# Minibinder variants against a Toprim domain-containing protein

The target was a Toprim domain-containing protein from Bacillales, or possibly one domain of it.

Target sequence: MIVDKCIIVEGRSDKLNIAPIFAEDVKIICTNGTISEDALLDLLEPFEECKLYTLFDADNSGEKLRKLTKRIYSEAVHLFIPRTYIEVANAPRKVLANLLSEAKFSVHKQYLSSSIEI

Starting binder sequence: VVEQLAAINTDDEDEKNDGYSAVFERLDQQLQQQGGSQQQQDQEFEREMQRVEQRFAQNALLQTGVKRARFQYRARVLIQQDDQQDHHHHQ

Here is the predicted structure of the unmutated complex.
């Protein structure tokens, strides 16, 4: 049986930035900002059997969300944008596509950096 | 389980949560080692969760901890059922 892959991000702007990159159906979950552990548990309940990935901002808010997610779902895989971009919403899609491709997501080839007018 | 939870003595919420999770994980492991049916394990796990909820009704952190423990228990059971199903297909 293939385990579905799910990715959680902080907000809608993050989702809008990464959604076009995927060349497969991926469930993208939004916390919509500050979230309690209780609310995060409710949010994650439908995804108990999924392979969960996190893609949060490279800041204190993102670290708190990673910690909460790790407490709930110890096998979650944490993806990290380069610190220079700080927010997932502001990271170039090429950077995100390489990150997602390395994590074994299918991504549209136009976002992989080697194909940009070399 | 109640006594182990009551013994966790720290001011730090993260350390409390780590302690709570360790107690609940130990309970799950003990139930698995006892060799009972999945139905028996489910009933005993839920019985213990209800005791904790009743005993610590005013402890919001532990109420969230019980919710977390139920999530983790269910996830483990679902993953094991998938693994057993795969093995039966090849066995």
């Amino acid at each position: 049986m293939i385990v579905d892959k799910c990715i959680i991000v902080e907000g809608r702007s993050d989702k809008l930035n990464i959604a076009p990159i995927f060349a497969e159906d991926v469930k993208i979950i939004c916390t919509n900002g500050t979230i309690s552990e209780d609310a995060l548990l409710d949010l994650l309940e439908p995804f108990e059997e999924c392979k969960l990935y996190t893609l949060f901002d490279a800041d204190n808010s993102g670290e708190k969300l990673r910690k909460l997610t790790k407490r709930i779902y110890s096998e979650a895989v944490h993806l990290f944008i380069p610190r220079t971009y700080i927010e997932v919403a502001n990271a170039p899609r090429k950077v995100l596509a390489n990150l997602l491709s390395e994590a074994k997501f299918s991504v549209h080839k136009q976002y992989l950096s080697s194909s940009i007018e070399i | 389980v109640v006594e182990q939870l009551a013994a966790i003595n720290t001011d730090d919420e993260d350390e409390k949560n780590d302690g709570y999770s360790a107690v609940f994980e130990r309970l799950d492991q003990q139930l698995q080692q006892q060799g009972g049916s999945q139905q028996q394990q489910d009933q005993e796990f839920e019985r213990e969760m209800q005791r904790v909820e009743q005993r610590f009704a005013q402890n919001a952190l532990l109420q969230t901890g019980v919710k977390r423990a139920r999530f983790q228990y269910r996830a483990r059971v679902l993953i094991q059922q998938d693994d057993q199903q795969d093995h039966h297909h090849h066995q």

All interfaces described here were generated by a model, and the effects on binding were predicted from them rather than measured.

Design 1. With L78G and D82R, the binder was predicted to bind the target more tightly than the starting design. Both positions lay on the binder's helix 4. Leu78 had rested against target Glu49, which the glycine only grazed. Asp82 had touched target Met1, whereas Arg82 formed a salt bridge with target Glu49. Exchanging a negative charge for a positive one near a glutamate plausibly helped, although the two mutations were not tested separately. Both were carried forward in the running best.

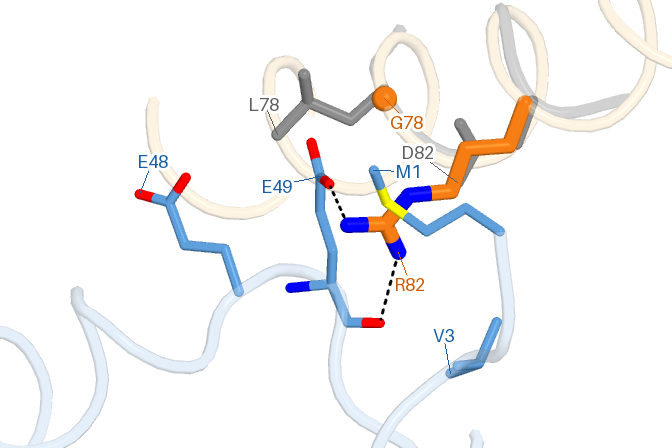
L78G and D82R beside target Met1, Val3, Glu48 and Glu49, with old side chains in gray, new ones in orange and target residues in blue. Only one of the repeated predictions is pictured each time, with dashes for its possible hydrogen bonds; the discussion ignores those that don't recur across predictions.

Design 2. By the model's reckoning, the A75R variant was a stronger binder than the running best. Ala75, on helix 4, had only leaned on target Glu48. Arg75 kept that contact and hydrogen-bonded to the target backbone at Glu48 and Cys50. It also lay against target Tyr73, hydrogen-bonded to it and formed a salt bridge with target Glu75. Arginine's reach and its positively charged, donor-rich tip appeared well suited to this cluster of oxygen atoms. A75R joined the running best.

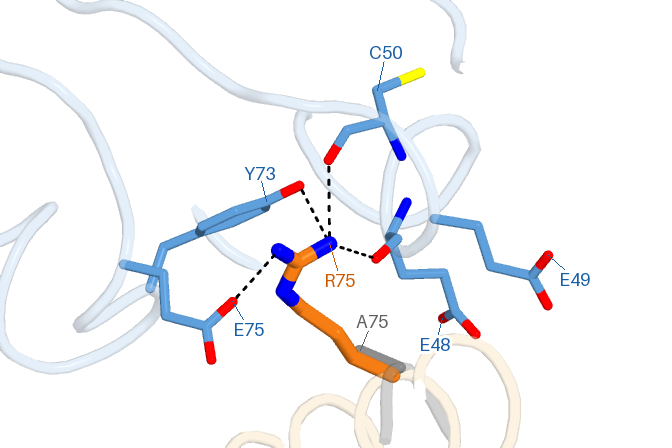
A75R with target Glu48, Cys50, Tyr73 and Glu75.

Design 3. Carrying T64V and D86L, the binder formed a predicted interaction with the target that was stronger than that of the running best. On helix 4, Val64 sat against target Glu37 just as Thr64 had, and position 86 made no lasting contact as either aspartate or leucine. The contacts therefore did not explain the gain. Removing a negative charge from a binder facing an acidic surface may have helped, but neither mutation could be credited alone. This design became the running best.

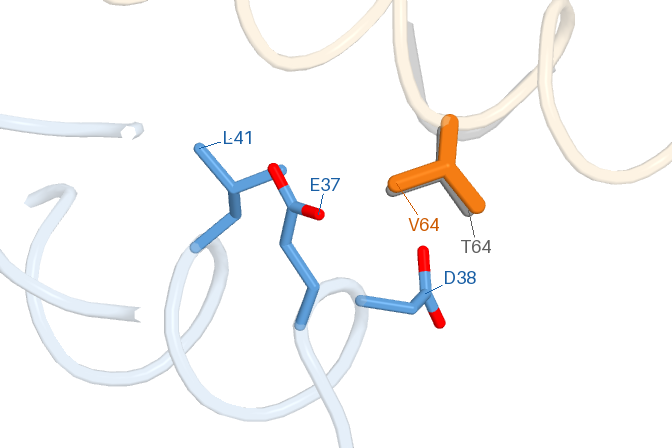
T64V near target Glu37, Asp38 and Leu41.

Design 4. Against the target, N17H and R75M made for a far worse predicted binder than the running best. On helix 2, His17 touched target Arg71 as Asn17 had. Met75 still lay against target Glu48 and Tyr73, but the arginine's hydrogen bonds and its salt bridge to target Glu75 were gone. Methionine offers length without charge or hydrogen-bond donors, which was a likely cause, though a cost from N17H could not be excluded. Neither mutation was kept.

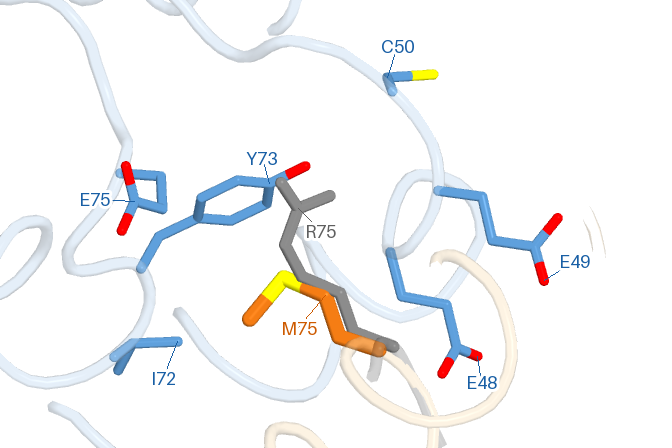
R75M with target Glu48, Cys50, Tyr73 and Glu75.

Design 5. With R68H, the modelled binder appeared to bind the target much less tightly than the running best. Arg68, on helix 4, had stretched across target Glu37, Leu41, Arg71 and Ile72, forming a salt bridge with Glu37 despite the like charge of Arg71 nearby. His68 touched target Leu41 and Ile72 and hydrogen-bonded to the backbone of target Arg71, but lost the salt bridge. Elsewhere, binder Asp14 lost its salt bridges to target Lys67 and Arg71, and binder Gln72 its hydrogen bond to the Arg71 backbone. The shorter, mostly neutral ring seemed to unsettle the surrounding polar network, and it was dropped.

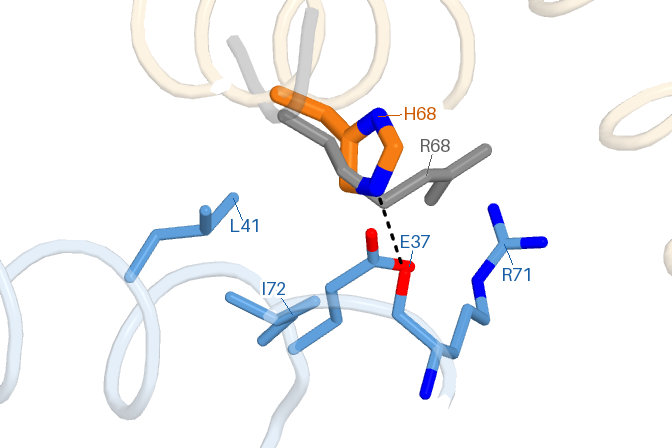
R68H among target Glu37, Leu41, Arg71 and Ile72.

Design 6. The model rated the variant with V64H and R68Y a far weaker binder than the running best. Val64 and Arg68, about a helical turn apart, had both contacted target Glu37. The variant could not be placed on the target reliably, so its new contacts were unknown. Bulky rings may have fitted poorly here, and tyrosine could not supply the arginine's positive charge. The running best was unchanged.

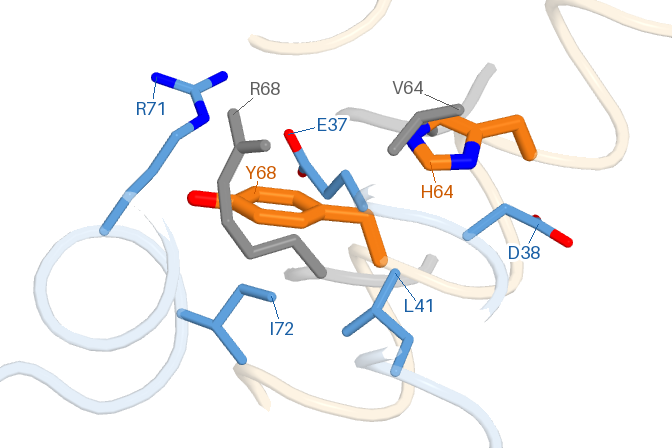
V64H and R68Y with target Glu37, Asp38, Leu41, Arg71 and Ile72.

Design 7. Carrying F71H, the binder formed a computed interaction that was far weaker than that of the running best. Phe71, on helix 4, had nestled among target Leu41, Leu44, Ile72 and Tyr73, with Glu45 and Glu48 also against the ring. His71 retained only target Leu41, Glu48 and Tyr73. The smaller, more polar ring probably covered this largely hydrophobic patch less well. Phe71 stayed.

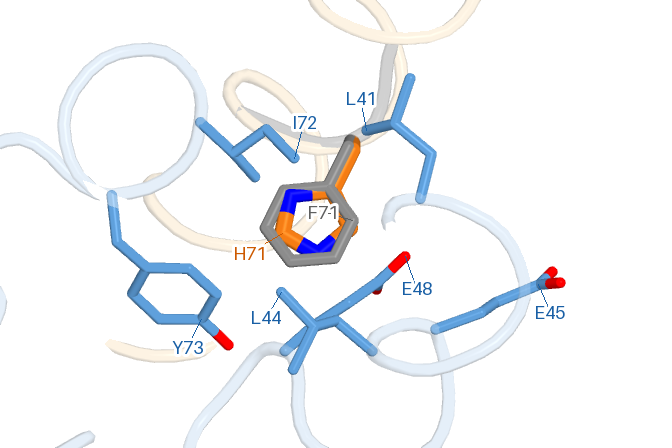
F71H among target Leu41, Leu44, Glu45, Glu48, Ile72 and Tyr73.

Design 8. N17W was predicted to make a much worse binder against the target than the running best. Asn17 had rested on target Arg71, and Trp17 kept that contact while also reaching target Glu37. The close approach between the positive charges of binder Arg68 and target Arg71 disappeared as well. Neither change looked harmful, so the contacts left the result unexplained, although the large indole may have crowded nearby charged side chains. The mutation was not carried forward.

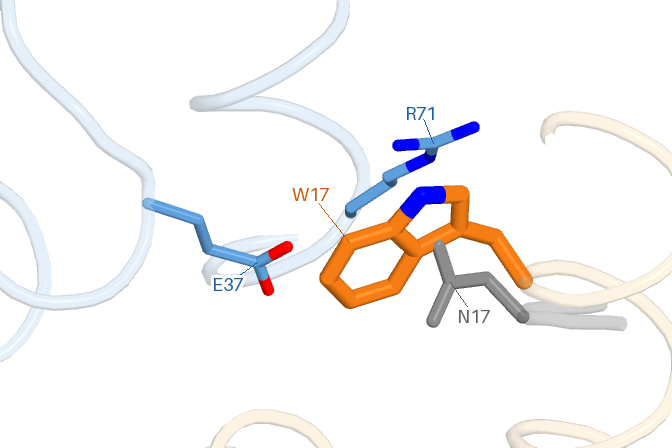
N17W beside target Glu37 and Arg71.

Design 9. With R68V and R75H, the binder was expected to bind far less tightly than the running best. The model found no convincing bound arrangement for it. The arginines had tied separate parts of helix 4 to the target, Arg68 around target Glu37 and Arg75 around target Glu48 and Glu75. Valine and histidine presumably lacked the reach and charge to stand in for them, though their separate costs were unknown. Both arginines were retained.

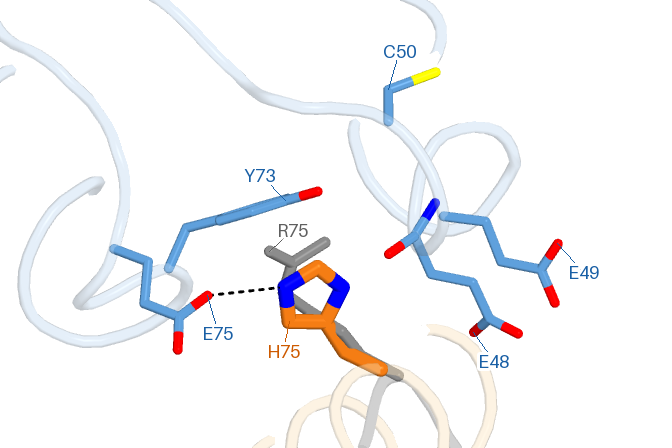
R75H with target Glu48, Cys50, Tyr73 and Glu75.

Design 10. By the model's reckoning, the G78R variant was about as good a binder as the running best. Gly78 had only brushed target Glu49, whereas Arg78 lay against it and formed a salt bridge with target Glu48. The added contacts brought no clear gain, perhaps because binder Arg74 already paired with Glu48, or because ordering a flexible side chain offset the attraction. The running best kept Gly78.

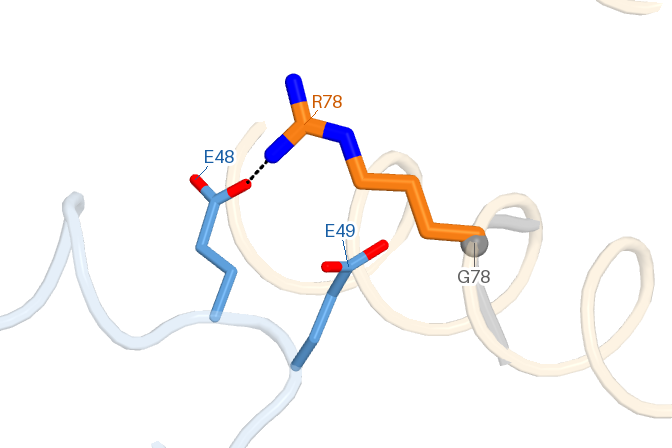
G78R beside target Glu48 and Glu49.

Design 11. Carrying F71R and R75N, the binder had a predicted interaction much weaker than that of the running best. Its position on the target was too uncertain for contacts to be assigned. F71R put a charge where the phenyl ring had met target Leu41, Leu44 and Ile72, and R75N left a short, neutral side chain where arginine had reached target Glu75. Either change could have been costly, and neither was kept.

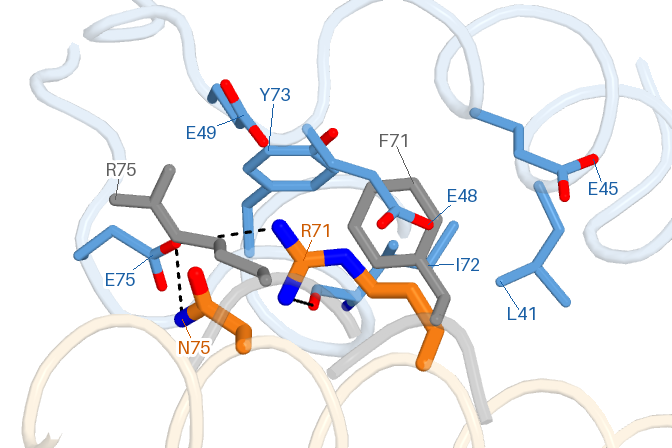
F71R and R75N with target Leu41, Glu48, Ile72, Tyr73 and Glu75.

Design 12. Against the target, V64E made for a far worse binder than the running best in the prediction. Val64 had offered target Glu37 a small, neutral surface, while Glu64 brought a carboxylate close to that same residue. Repulsion between the negative charges was the likely cause, since uncharged threonine and valine had both been accommodated there. Val64 remained.

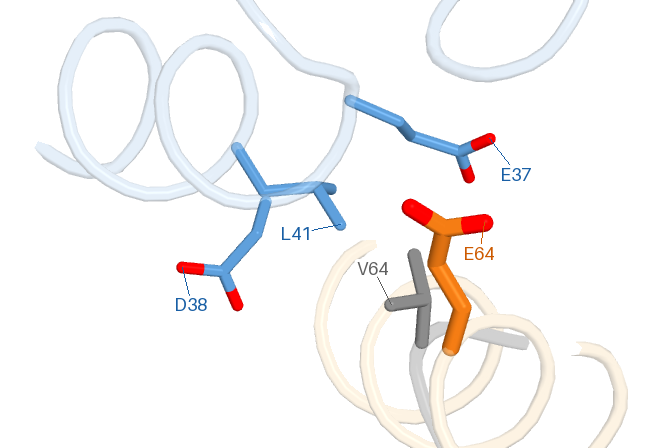
V64E near target Glu37, Asp38 and Leu41.

Design 13. With F71Y and R74K, the binder was computed to bind much less tightly than the running best. Tyr71 touched the same target residues as Phe71, and Lys74, a turn further along helix 4, preserved the contact and salt bridge that Arg74 had made with target Glu48. Further away, binder Arg82 lost a hydrogen bond that it made to the backbone of target Glu49 in the running best. These small changes did not readily account for so large a drop. Burying the tyrosine hydroxyl may have been unfavorable, but F71Y was not tested alone. Both mutations were discarded.

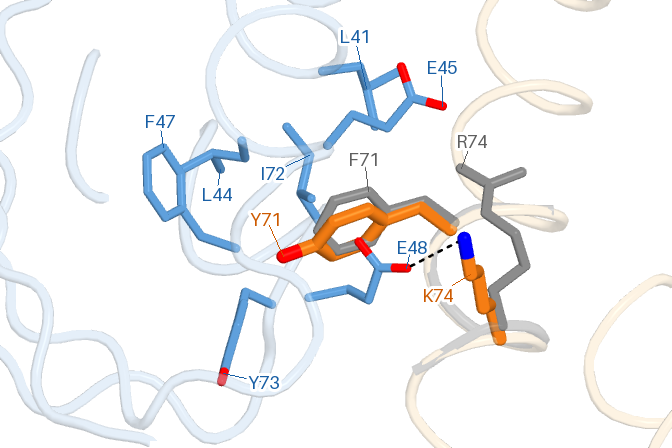
F71Y and R74K with target Leu41, Leu44, Glu45, Glu48, Ile72 and Tyr73.

Design 14. The model judged the variant with L61Q and R74K a weaker binder than the running best. Position 61, on helix 4, had no persistent target contact before or after. Lys74 still lay against target Glu48 and formed salt bridges with both it and target Glu45. The contacts thus gave no reason for the decline, which could have come from either mutation. The running best stood.

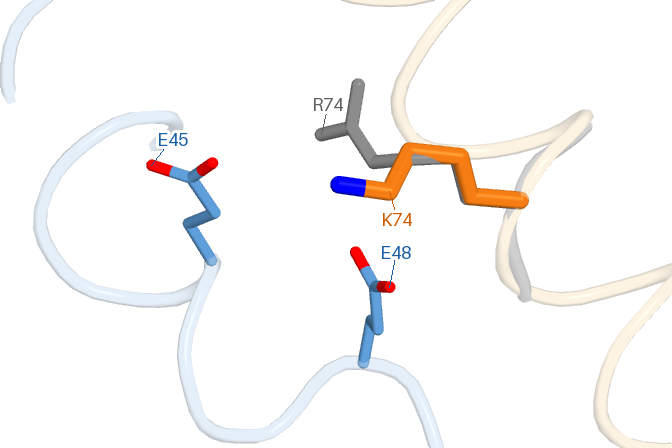
R74K beside target Glu45 and Glu48.

Design 15. Carrying R75E, the binder formed a modelled interaction far weaker than that of the running best. The new glutamate only rested on target Tyr73. The hydrogen bonds to target Glu48, Cys50 and Tyr73 and the salt bridge to target Glu75 were lost, as was the bond from binder Arg82 to the backbone of target Glu49. This single mutation tied the loss to position 75, where a carboxylate could not donate hydrogen bonds and was probably repelled by the target's acidic loops. Arg75 was kept.

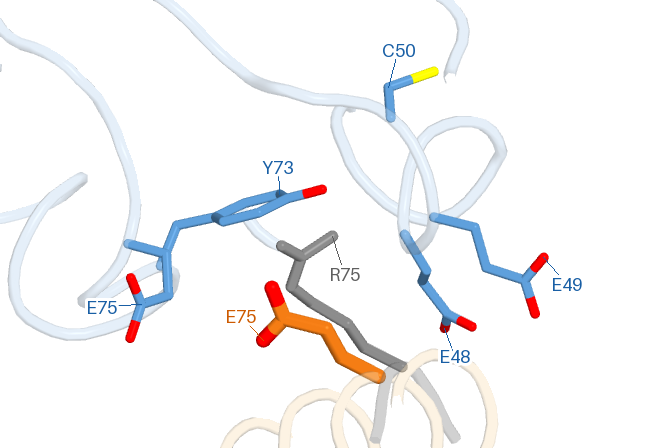
R75E with target Glu48, Glu49, Cys50, Tyr73 and Glu75.

Design 16. Together, R68H and F71R made for a much worse predicted binder than the running best. No dependable model of the complex emerged. Arg68 and Phe71 had both covered target Leu41 and Ile72, so the pair of mutations probably disrupted the middle of the interface. R68H alone had been very costly in design 5, and the share due to F71R could not be separated. Neither was adopted.

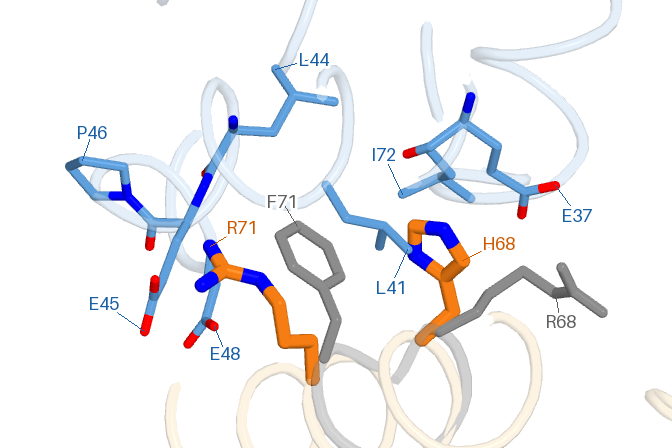
R68H and F71R, laid onto the earlier design's pose, with target Glu37, Leu41, Leu44, Glu48 and Ile72.

The best overall was design 3, which carried T64V, A75R, L78G, D82R and D86L. It was predicted to bind far better than the starting design, and its interface was modelled with confidence.

Final binder sequence: VVEQLAAINTDDEDEKNDGYSAVFERLDQQLQQQGGSQQQQDQEFEREMQRVEQRFAQNALLQVGVKRARFQYRRRVGIQQRDQQLHHHHQ

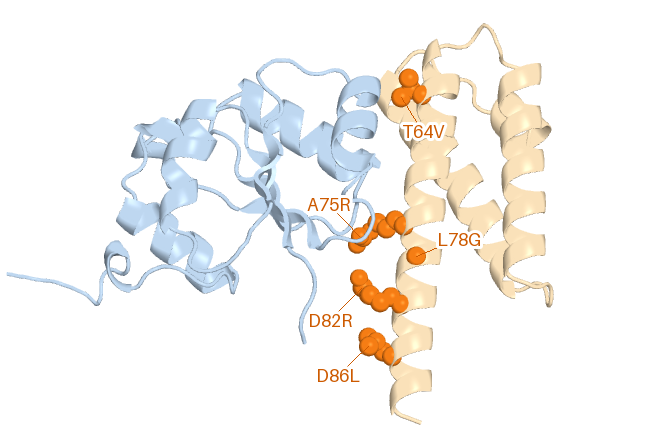
The whole final complex, with the target in pale blue, the binder in pale orange and side chains that differ from the start as orange spheres.

For this target, the predictions favored a helix with a hydrophobic center flanked by positive charges. Binder position 71 did best with phenylalanine, a large nonpolar ring against target Leu41, Leu44, Ile72 and Tyr73. Positions 68 and 75 favored arginine, the first pairing with target Glu37 and the second reaching target Glu75 and the loop backbone at Glu48 and Cys50. Position 64 suited a small, uncharged residue such as valine. Around these, binder Lys67 paired with target Asp38 and Asp42, binder Arg74 and Arg82 engaged target Glu48 and Glu49, and binder Asp14, Asn17 and Gln72 gathered around target Arg71.

The predictions disfavored acidic residues at binder positions 64 and 75, histidine at 68 or 71, and tryptophan at 17. Every design that replaced Arg68, Phe71 or Arg75 fared far worse, while position 78 accepted glycine or arginine about equally. Preserving that central trio appeared to matter more than adding another salt bridge beside it.